The target is 5-hydroxyisourate hydrolase from Actinomycetes, possibly a single domain of it.

Target sequence: MPHLTTHVLDAGSGRPAAGVGVTLRTAAGEVLATGETDADGRTGLGPDVLPRGDLELRFDTGAYHRASGTPTFHPYVVVAFSVTGTGHLHVPLLLSPFAYSTYRGS

Starting minibinder: DDDDVEVEIETVFGSFDNYSLSYVYRSLSRTIRILKRLIKEYAGDKILAAALKQRLREHQKVRRKVRIAMIIEANQ

This is the structural model for those sequences.
Amino acid sequence: MPHLTTHVLDAGSGRPAAGVGVTLRTAAGEVLATGETDADGRTGLGPDVLPRGDLELRFDTGAYHRASGTPTFHPYVVVAFSVTGTGHLHVPLLLSPFAYSTYRGS
Amino acid sequence: DDDDVEVEIETVFGSFDNYSLSYVYRSLSRTIRILKRLIKEYAGDKILAAALKQRLREHQKVRRKVRIAMIIEANQ
Repeated sequence: MPHLTTHVLDAGSGRPAAGVGVTLRTAAGEVLATGETDADGRTGLGPDVLPRGDLELRFDTGAYHRASGTPTFHPYVVVAFSVTGTGHLHVPLLLSPFAYSTYRGS
Repeated sequence: DDDDVEVEIETVFGSFDNYSLSYVYRSLSRTIRILKRLIKEYAGDKILAAALKQRLREHQKVRRKVRIAMIIEANQ
């Protein structure tokens, strides 16, 4: 099972965002994994054990919006997060025409 | 008191500078309608539903600000 998962939901279309390119990198810029969201807007990435420290998940949302003909302000989105343990991480993205969000339960 | 699942959400809004206020208002209105539908659709996913509810509130606040700006522009 991939250690990191994501889910991208497009509130502009009301559908999951399929075909979004996703890149997992270290803060220093080393690419650890790449992927693309499936028909449900989901993908899993990364080695079985992520390195501890700060990582970035880059979403190629500009290319996604260009493919659909949708204007967008954000050419891509980067979500930074810290890895402090060995458990599974879920780093989701919620898009709309003028905004993006990441969220987690607490 | 809102006793739904707590969600930590980080939202980044972009600039409206390249768009008319009317276009932005209509786009926000459409997104608000879609968010209300998605909240119902994803009600079984408590974390996502809570995130969508917060996103709805944020969009409603921004739309109110855009509406005020439209009124100011019209009255110059």

All structures here are predicted, and every effect on binding is a computational judgment of the modelled interface, not a measurement.

## Round 1: Tyr19

Binder Tyr19 sits in a loop, against the target's Pro71 and Phe98. What does Tyr19Gln do?

Predicted affinity falls sharply, and the binder no longer has a reliable modelled position. A flexible, polar amide is probably a poor substitute for a broad ring between these nonpolar neighbors. The starting design remains the template, the best so far and the basis for the next edit.

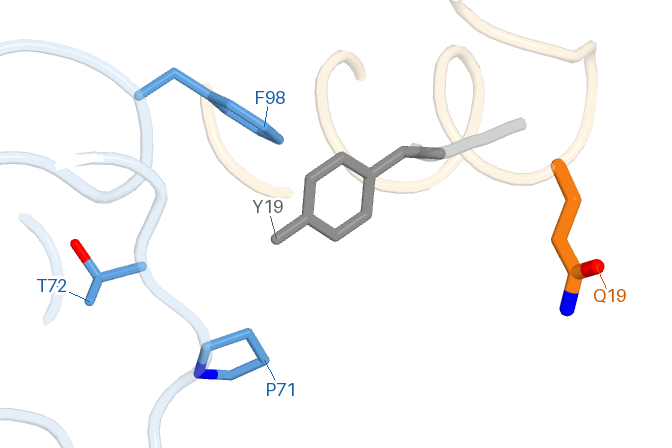
Tyr19Gln, overlaid on the template's pose near target Pro71, Thr72 and Phe98, with the old side chain gray, the new one orange and target residues blue. Here and below, any dashes link polar atoms that lie close in one sampled model; only those that persist from model to model count as bonds in the text.

## Round 2: Glu10 and Phe13

In the binder's first strand, Glu10 hydrogen-bonds backbone to backbone with target Thr102, and Phe13 touches target Ala99. How does Glu10Asp/Phe13Asp fare?

It ranks far worse, with no convincing docked arrangement. Aspartate suits strands poorly and puts charge where a ring was, but either edit could be responsible.

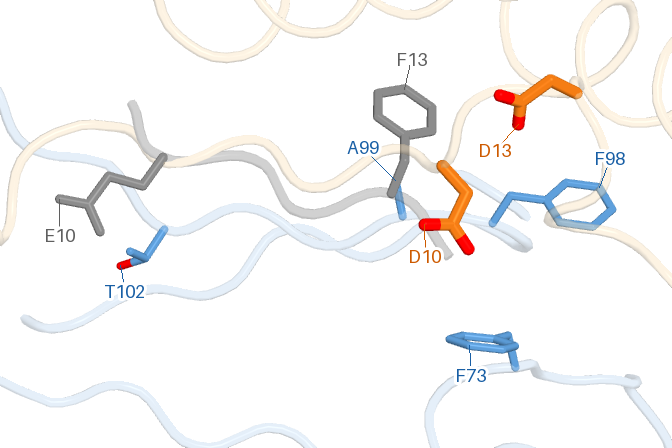
Glu10Asp/Phe13Asp, overlaid on the template's pose near target Phe73, Phe98, Ala99 and Thr102.

## Round 3: Glu6

Binder Glu6, in the loop before that strand, makes a backbone hydrogen bond with target Ser106. Does Glu6Leu matter?

The calculation disfavors it. Leu6 finds no lasting partner, and binder Ile47 loses touch with target Gly105. Even a backbone bond, it seems, can depend on the side chain attached.

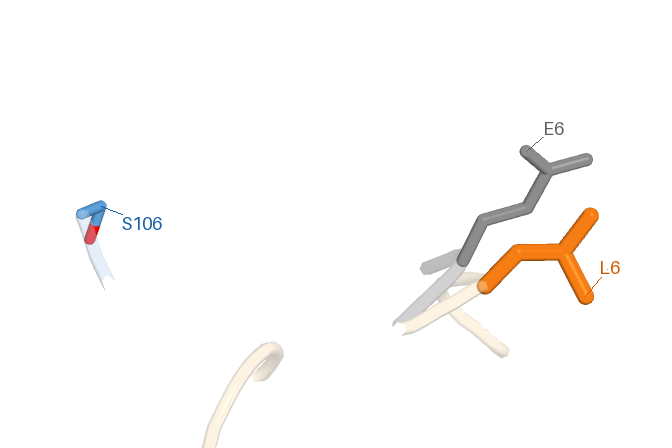
Glu6Leu beside target Ser106.

## Round 4: Ile9 and Arg55

The binder's strand residue Ile9 contacts target Ser101 and Tyr103. Its Arg55, in the second helix, lies against target Leu94, Ala99 and Tyr100, hydrogen-bonding to Ser96, Ser101 and the backbones of Leu94 and Ala99. What follows from Ile9Leu/Arg55Pro?

The ranking hardly moves, so the template stays. Leu9 adds a contact with target Thr102, while Pro55 touches only Leu94 and Ser101. Arginine's hydrogen bonds may be worth less than they appear, although the two edits could offset each other.

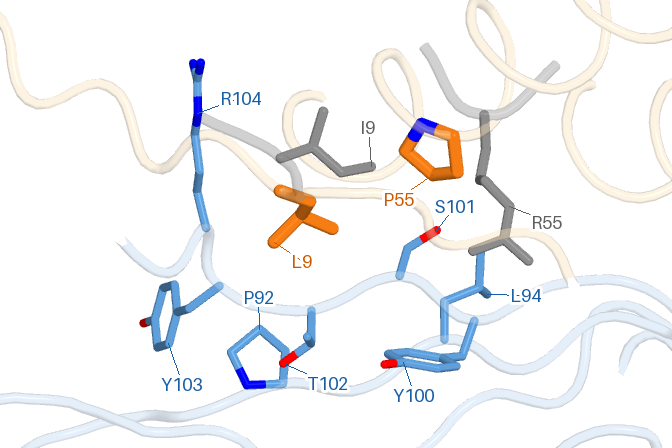
Ile9Leu/Arg55Pro among target Pro92, Leu94 and Tyr100 through Arg104.

## Round 5: Phe13 and Tyr19

Binder Phe13 meets target Ala99, and binder Tyr19 meets target Pro71 and Phe98. What if they trade a hydroxyl, in Phe13Tyr/Tyr19Phe?

Predicted affinity holds about level, and the edits are not kept. Both rings retain their partners. Together with round 1, this suggests that position 19 needs its ring more than its hydroxyl.

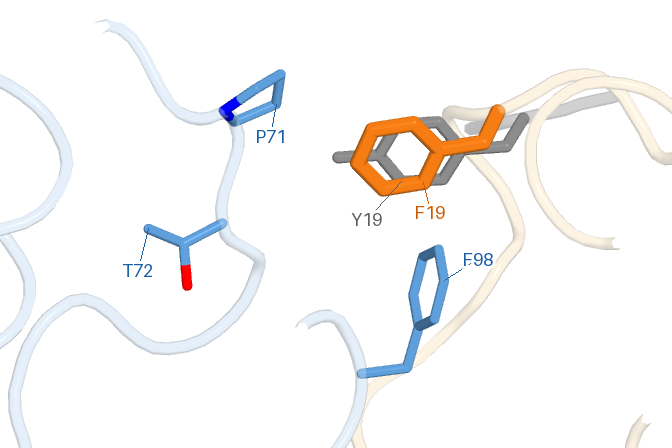
Tyr19Phe with target Pro71, Thr72 and Phe98.

## Round 6: Glu10 and Leu52

Binder Glu10 pairs with the backbone of target Thr102, while Leu52, in the second helix, rests on target Leu94. Where does Glu10Lys/Leu52Phe land?

It ranks far below the template. Lys10 keeps the backbone bond and Phe52 reaches target Leu9 as well as Leu94, but binder Glu6 loses its bond to target Ser106. Charge reversal or crowding by the ring could be the cause; this round cannot separate them.

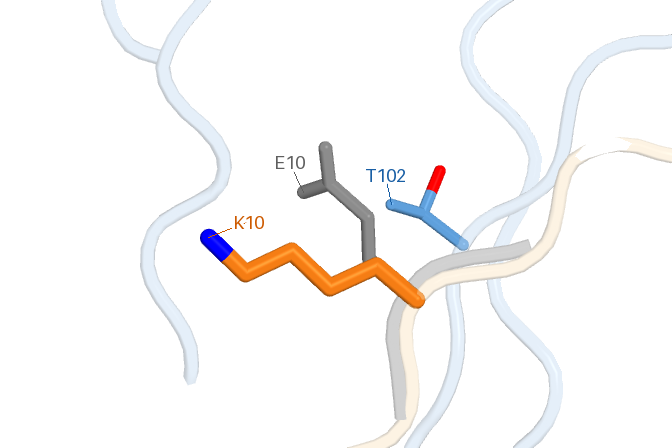
Glu10Lys beside target Thr102.

## Round 7: Phe16 and Tyr42

The binder's loop residue Phe16 leans on target Phe98, and Tyr42, in its first helix, on target Leu9. What comes of Phe16Tyr/Tyr42Met?

The pair is strongly disfavored by the calculation. Tyr16 still meets Phe98, but Met42 makes no persistent contact, and binder Arg30 loses a hydrogen bond to the backbone of target Gly12. Uncovering Leu9 may be costly, though the added hydroxyl could also contribute.

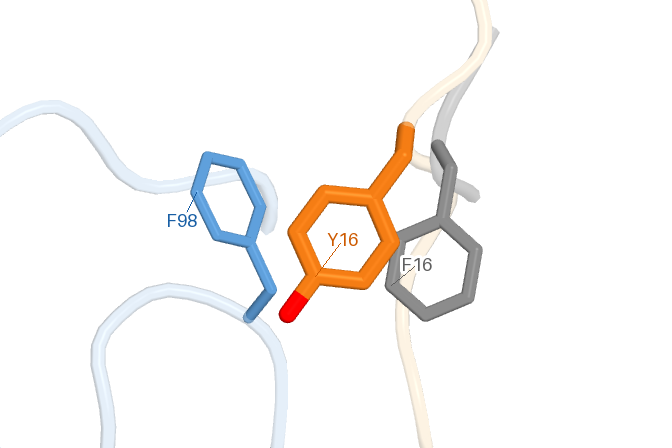
Phe16Tyr beside target Phe98.

## Round 8: Ile34 and His59

Binder Ile34, in the first helix, touches target Ala11, and His59, in the second, hydrogen-bonds to target Ser96. What is the effect of Ile34Leu/His59Leu?

Predicted affinity drops steeply, and the binder cannot be placed with confidence. Leucine cannot reproduce histidine's side-chain hydrogen bonding, and its branching differs from isoleucine's. Either change might explain the loss.

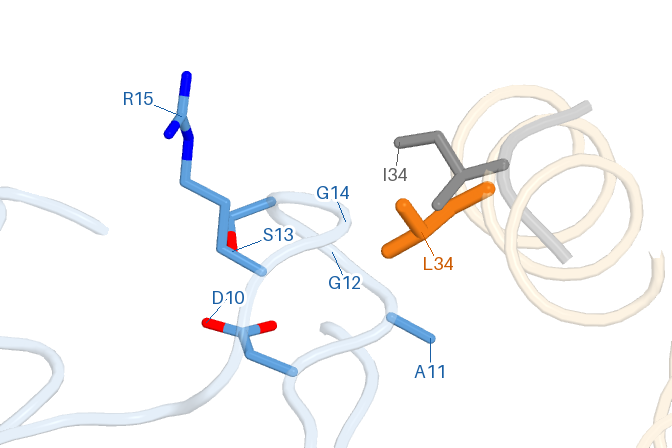
Ile34Leu, overlaid on the template's pose near target Asp10 through Arg15.

## Round 9: Arg55

Binder Arg55 still lies along target Leu94, Ala99 and Tyr100, with hydrogen bonds that include those to Ser96 and Ser101. How does Arg55Met compare?

It ranks better and becomes the template. Met55 gives up the hydrogen bonds and settles against target Leu94, Leu95 and Ser101, while binder Phe13 gains contact with target Phe98. A flexible nonpolar chain probably suits this leucine-lined spot better than a charge that must shed water to enter.

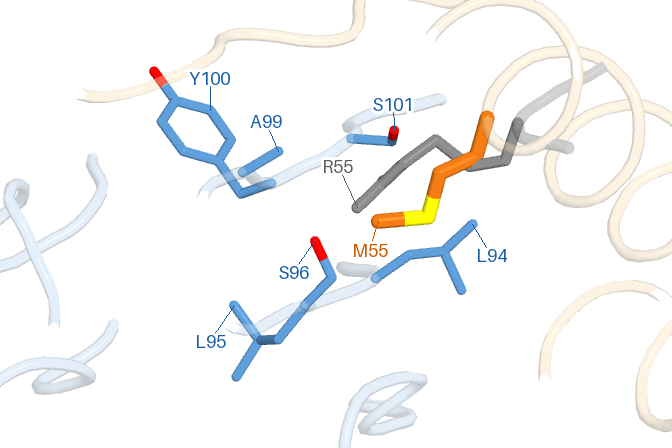
Arg55Met among target Leu94, Leu95, Ser96, Ala99, Tyr100 and Ser101.

## Round 10: Val12

In the binder's strand, Val12 both touches target Tyr100 and pairs with its backbone. What does Val12Tyr change?

Very little changes in the ranking, and valine stays. Tyr12 makes the same contacts, so the larger ring apparently fits without adding anything useful.

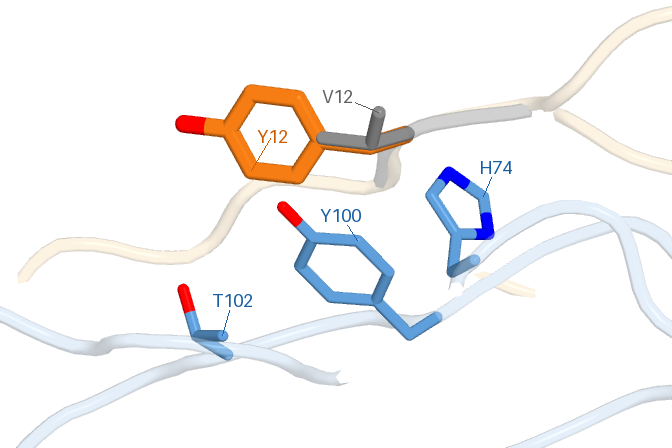
Val12Tyr near target His74, Tyr100 and Thr102.

## Round 11: Thr31

Binder Thr31, in the first helix, sits against target Ala11. How is Thr31Leu received?

Predicted affinity falls. Leu31 keeps Ala11 and also reaches target Ser96, Pro97 and Phe98, yet binder Tyr19 and Tyr23 come off Phe98, and binder Ile34 comes off Ala11. The bulkier side chain seems to win its contacts by displacing well-seated neighbors.

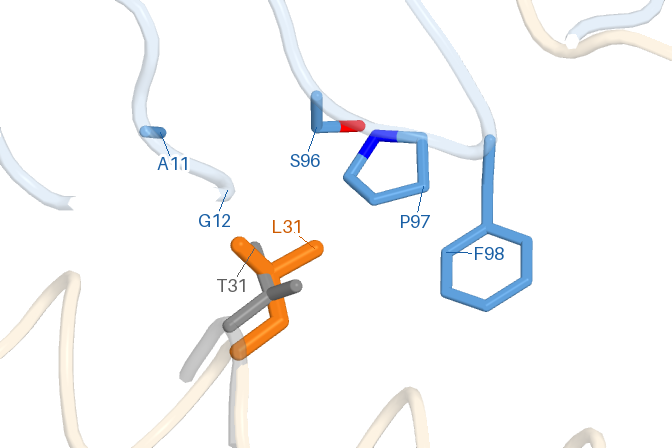
Thr31Leu among target Ala11, Gly12, Ser96, Pro97 and Phe98.

## Round 12: Ile9 and Arg37

In the current template, binder Ile9 touches target Tyr103, and Arg37, in the first helix, has no regular target partner. What about Ile9Ala/Arg37Lys?

The calculation favors the pair, and both edits enter the template. Ala9 still touches Tyr103, and Lys37 is no more engaged than arginine was. The contacts do not explain the gain, and neither edit can take the credit alone.

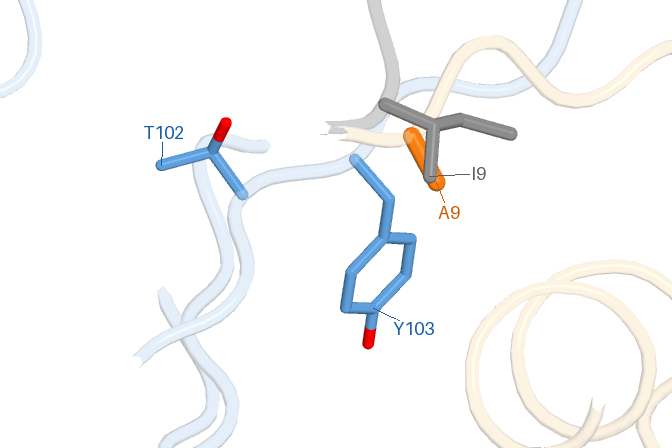
Ile9Ala beside target Thr102 and Tyr103.

## Round 13: Leu38

From the first helix, binder Leu38 covers target Leu9, Ala11 and Gly14. Does Leu38Met make a difference?

The two rank about equally, so leucine is retained. Met38 covers the same residues, suggesting that either medium-sized nonpolar chain serves this patch.

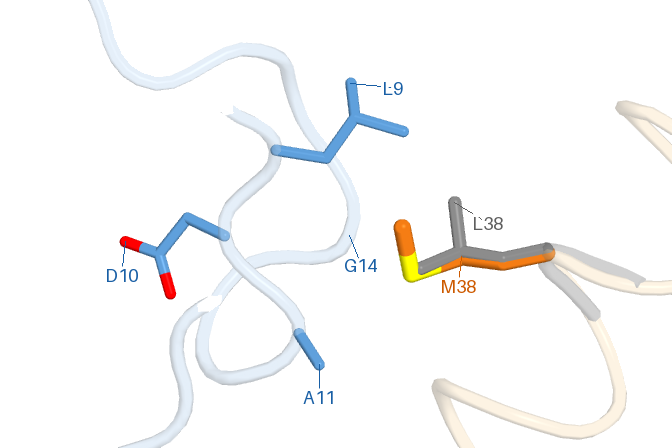
Leu38Met with target Leu9, Asp10, Ala11 and Gly14.

## Round 14: Glu8 and Ala9

Binder Glu8 pairs with the backbone of target Arg104, and binder Ala9 touches target Tyr103. What happens with Glu8Ile/Ala9His?

The design ranks far worse. Ile8 only grazes target Thr102, Tyr103 and Arg104, His9 only grazes the first two, and the backbone bond is gone. This end of the strand appears to loosen, whether from histidine's bulk, the loss of an acid near Arg104, or both.

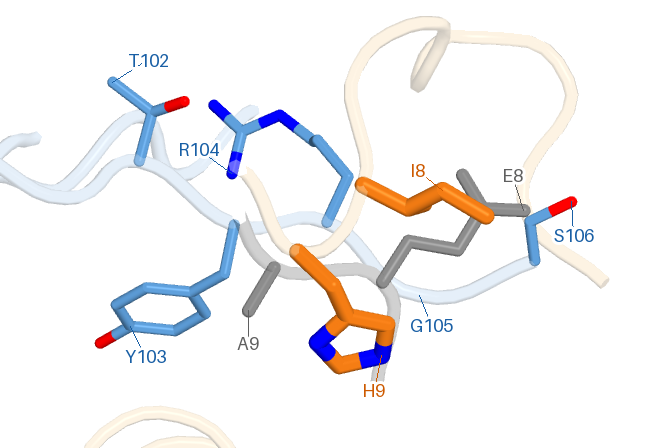
Glu8Ile/Ala9His alongside target Thr102 through Ser106.

## Round 15: Glu10

Binder Glu10 holds its backbone bond to target Thr102. What does Glu10Lys do by itself?

Predicted affinity is essentially unchanged, and glutamate stays. The bond survives, so charge seems unimportant here. That points to Leu52Phe as the likelier problem in round 6, although the template has changed since then.

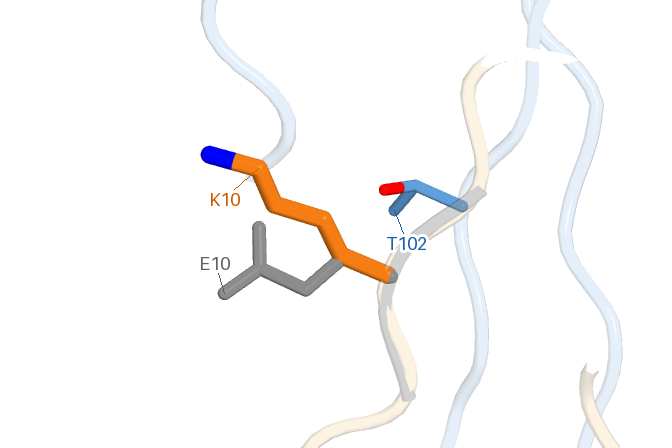
Glu10Lys next to target Thr102.

## Round 16: Phe16

The ring of binder Phe16 lies against target Phe98. How does Phe16Met turn out?

It is heavily disfavored, and no dependable model of the complex emerges. Methionine is nonpolar too, so the position probably needs the flat, rigid shape of a ring, whether to meet Phe98 or to brace the binder's loop.

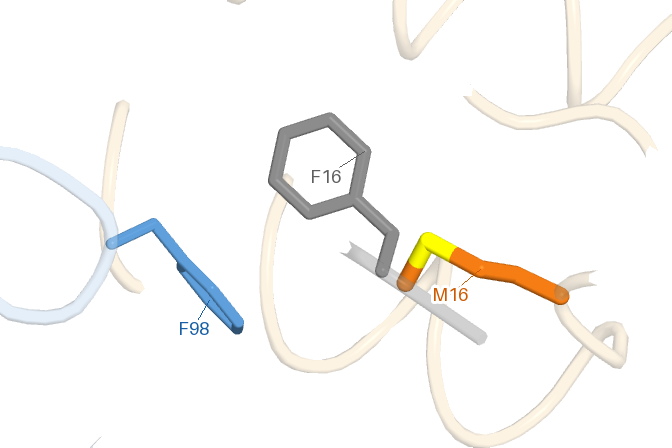
Phe16Met, overlaid on the template's pose beside target Phe98.

## Round 17: Ile47

Binder Ile47, in the second helix, contacts target Tyr103 and Gly105. What is the result of Ile47Ala?

It ranks worse and is dropped. Ala47 only brushes those residues, its methyl group probably too short to fill the space.

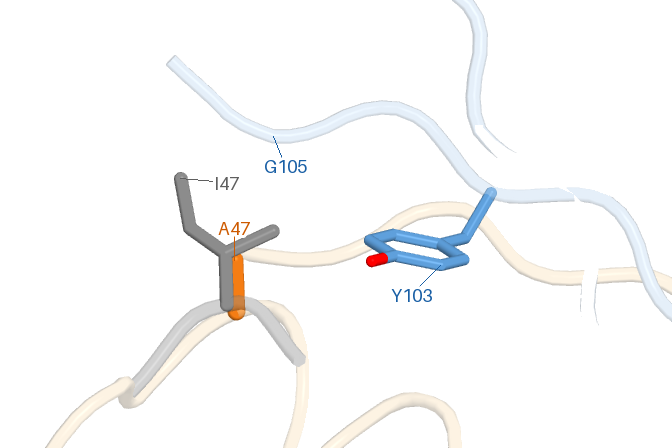
Ile47Ala near target Tyr103 and Gly105.

## What the predictions favor

The best design is the template from round 12, carrying Ile9Ala/Arg37Lys/Arg55Met. It ranks far better than the start, with a confidently predicted interface.

Final sequence: DDDDVEVEAETVFGSFDNYSLSYVYRSLSRTIRILKKLIKEYAGDKILAAALKQMLREHQKVRRKVRIAMIIEANQ

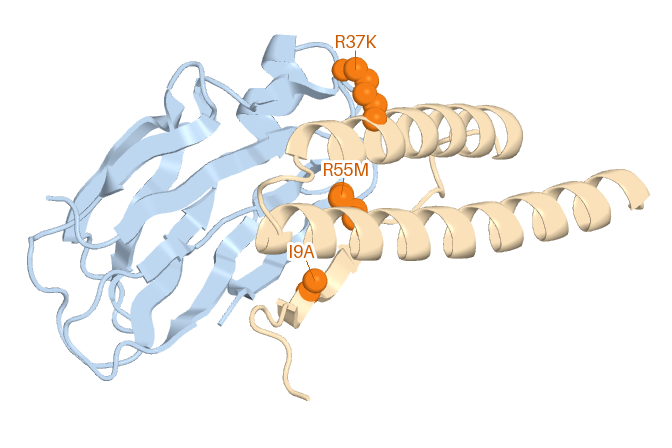
The final complex, with the target pale blue, the binder pale orange and the side chains that differ from the start as orange spheres.

The predictions favor a binder strand paired along the target's edge, with binder Glu8, Glu10, Val12 and Gly14 bonding to the backbones of target Arg104, Thr102, Tyr100 and Phe98. Binder positions 10 and 12 tolerate lysine and tyrosine respectively, while Glu6 and Glu8 are best left in place. Alanine suffices at binder position 9.

Around target Phe98, the calculation favors aromatic rings at binder positions 16 and 19, with phenylalanine the safest choice at 16, and a small residue at 31 that leaves them and their neighbors room. From the helices it favors nonpolar packing: leucine or methionine at 38 over target Leu9 and Ala11, isoleucine at 47 against target Tyr103, and methionine at 55 against target Leu94 and Leu95.

On the weaker evidence of paired edits, it is prudent to keep binder Ile34, Tyr42, Leu52 and His59, and to avoid aspartates in the strand. The clearest things to avoid are replacing the rings at 16 and 19 with flexible chains, trimming Ile47, and adding bulk that displaces existing contacts.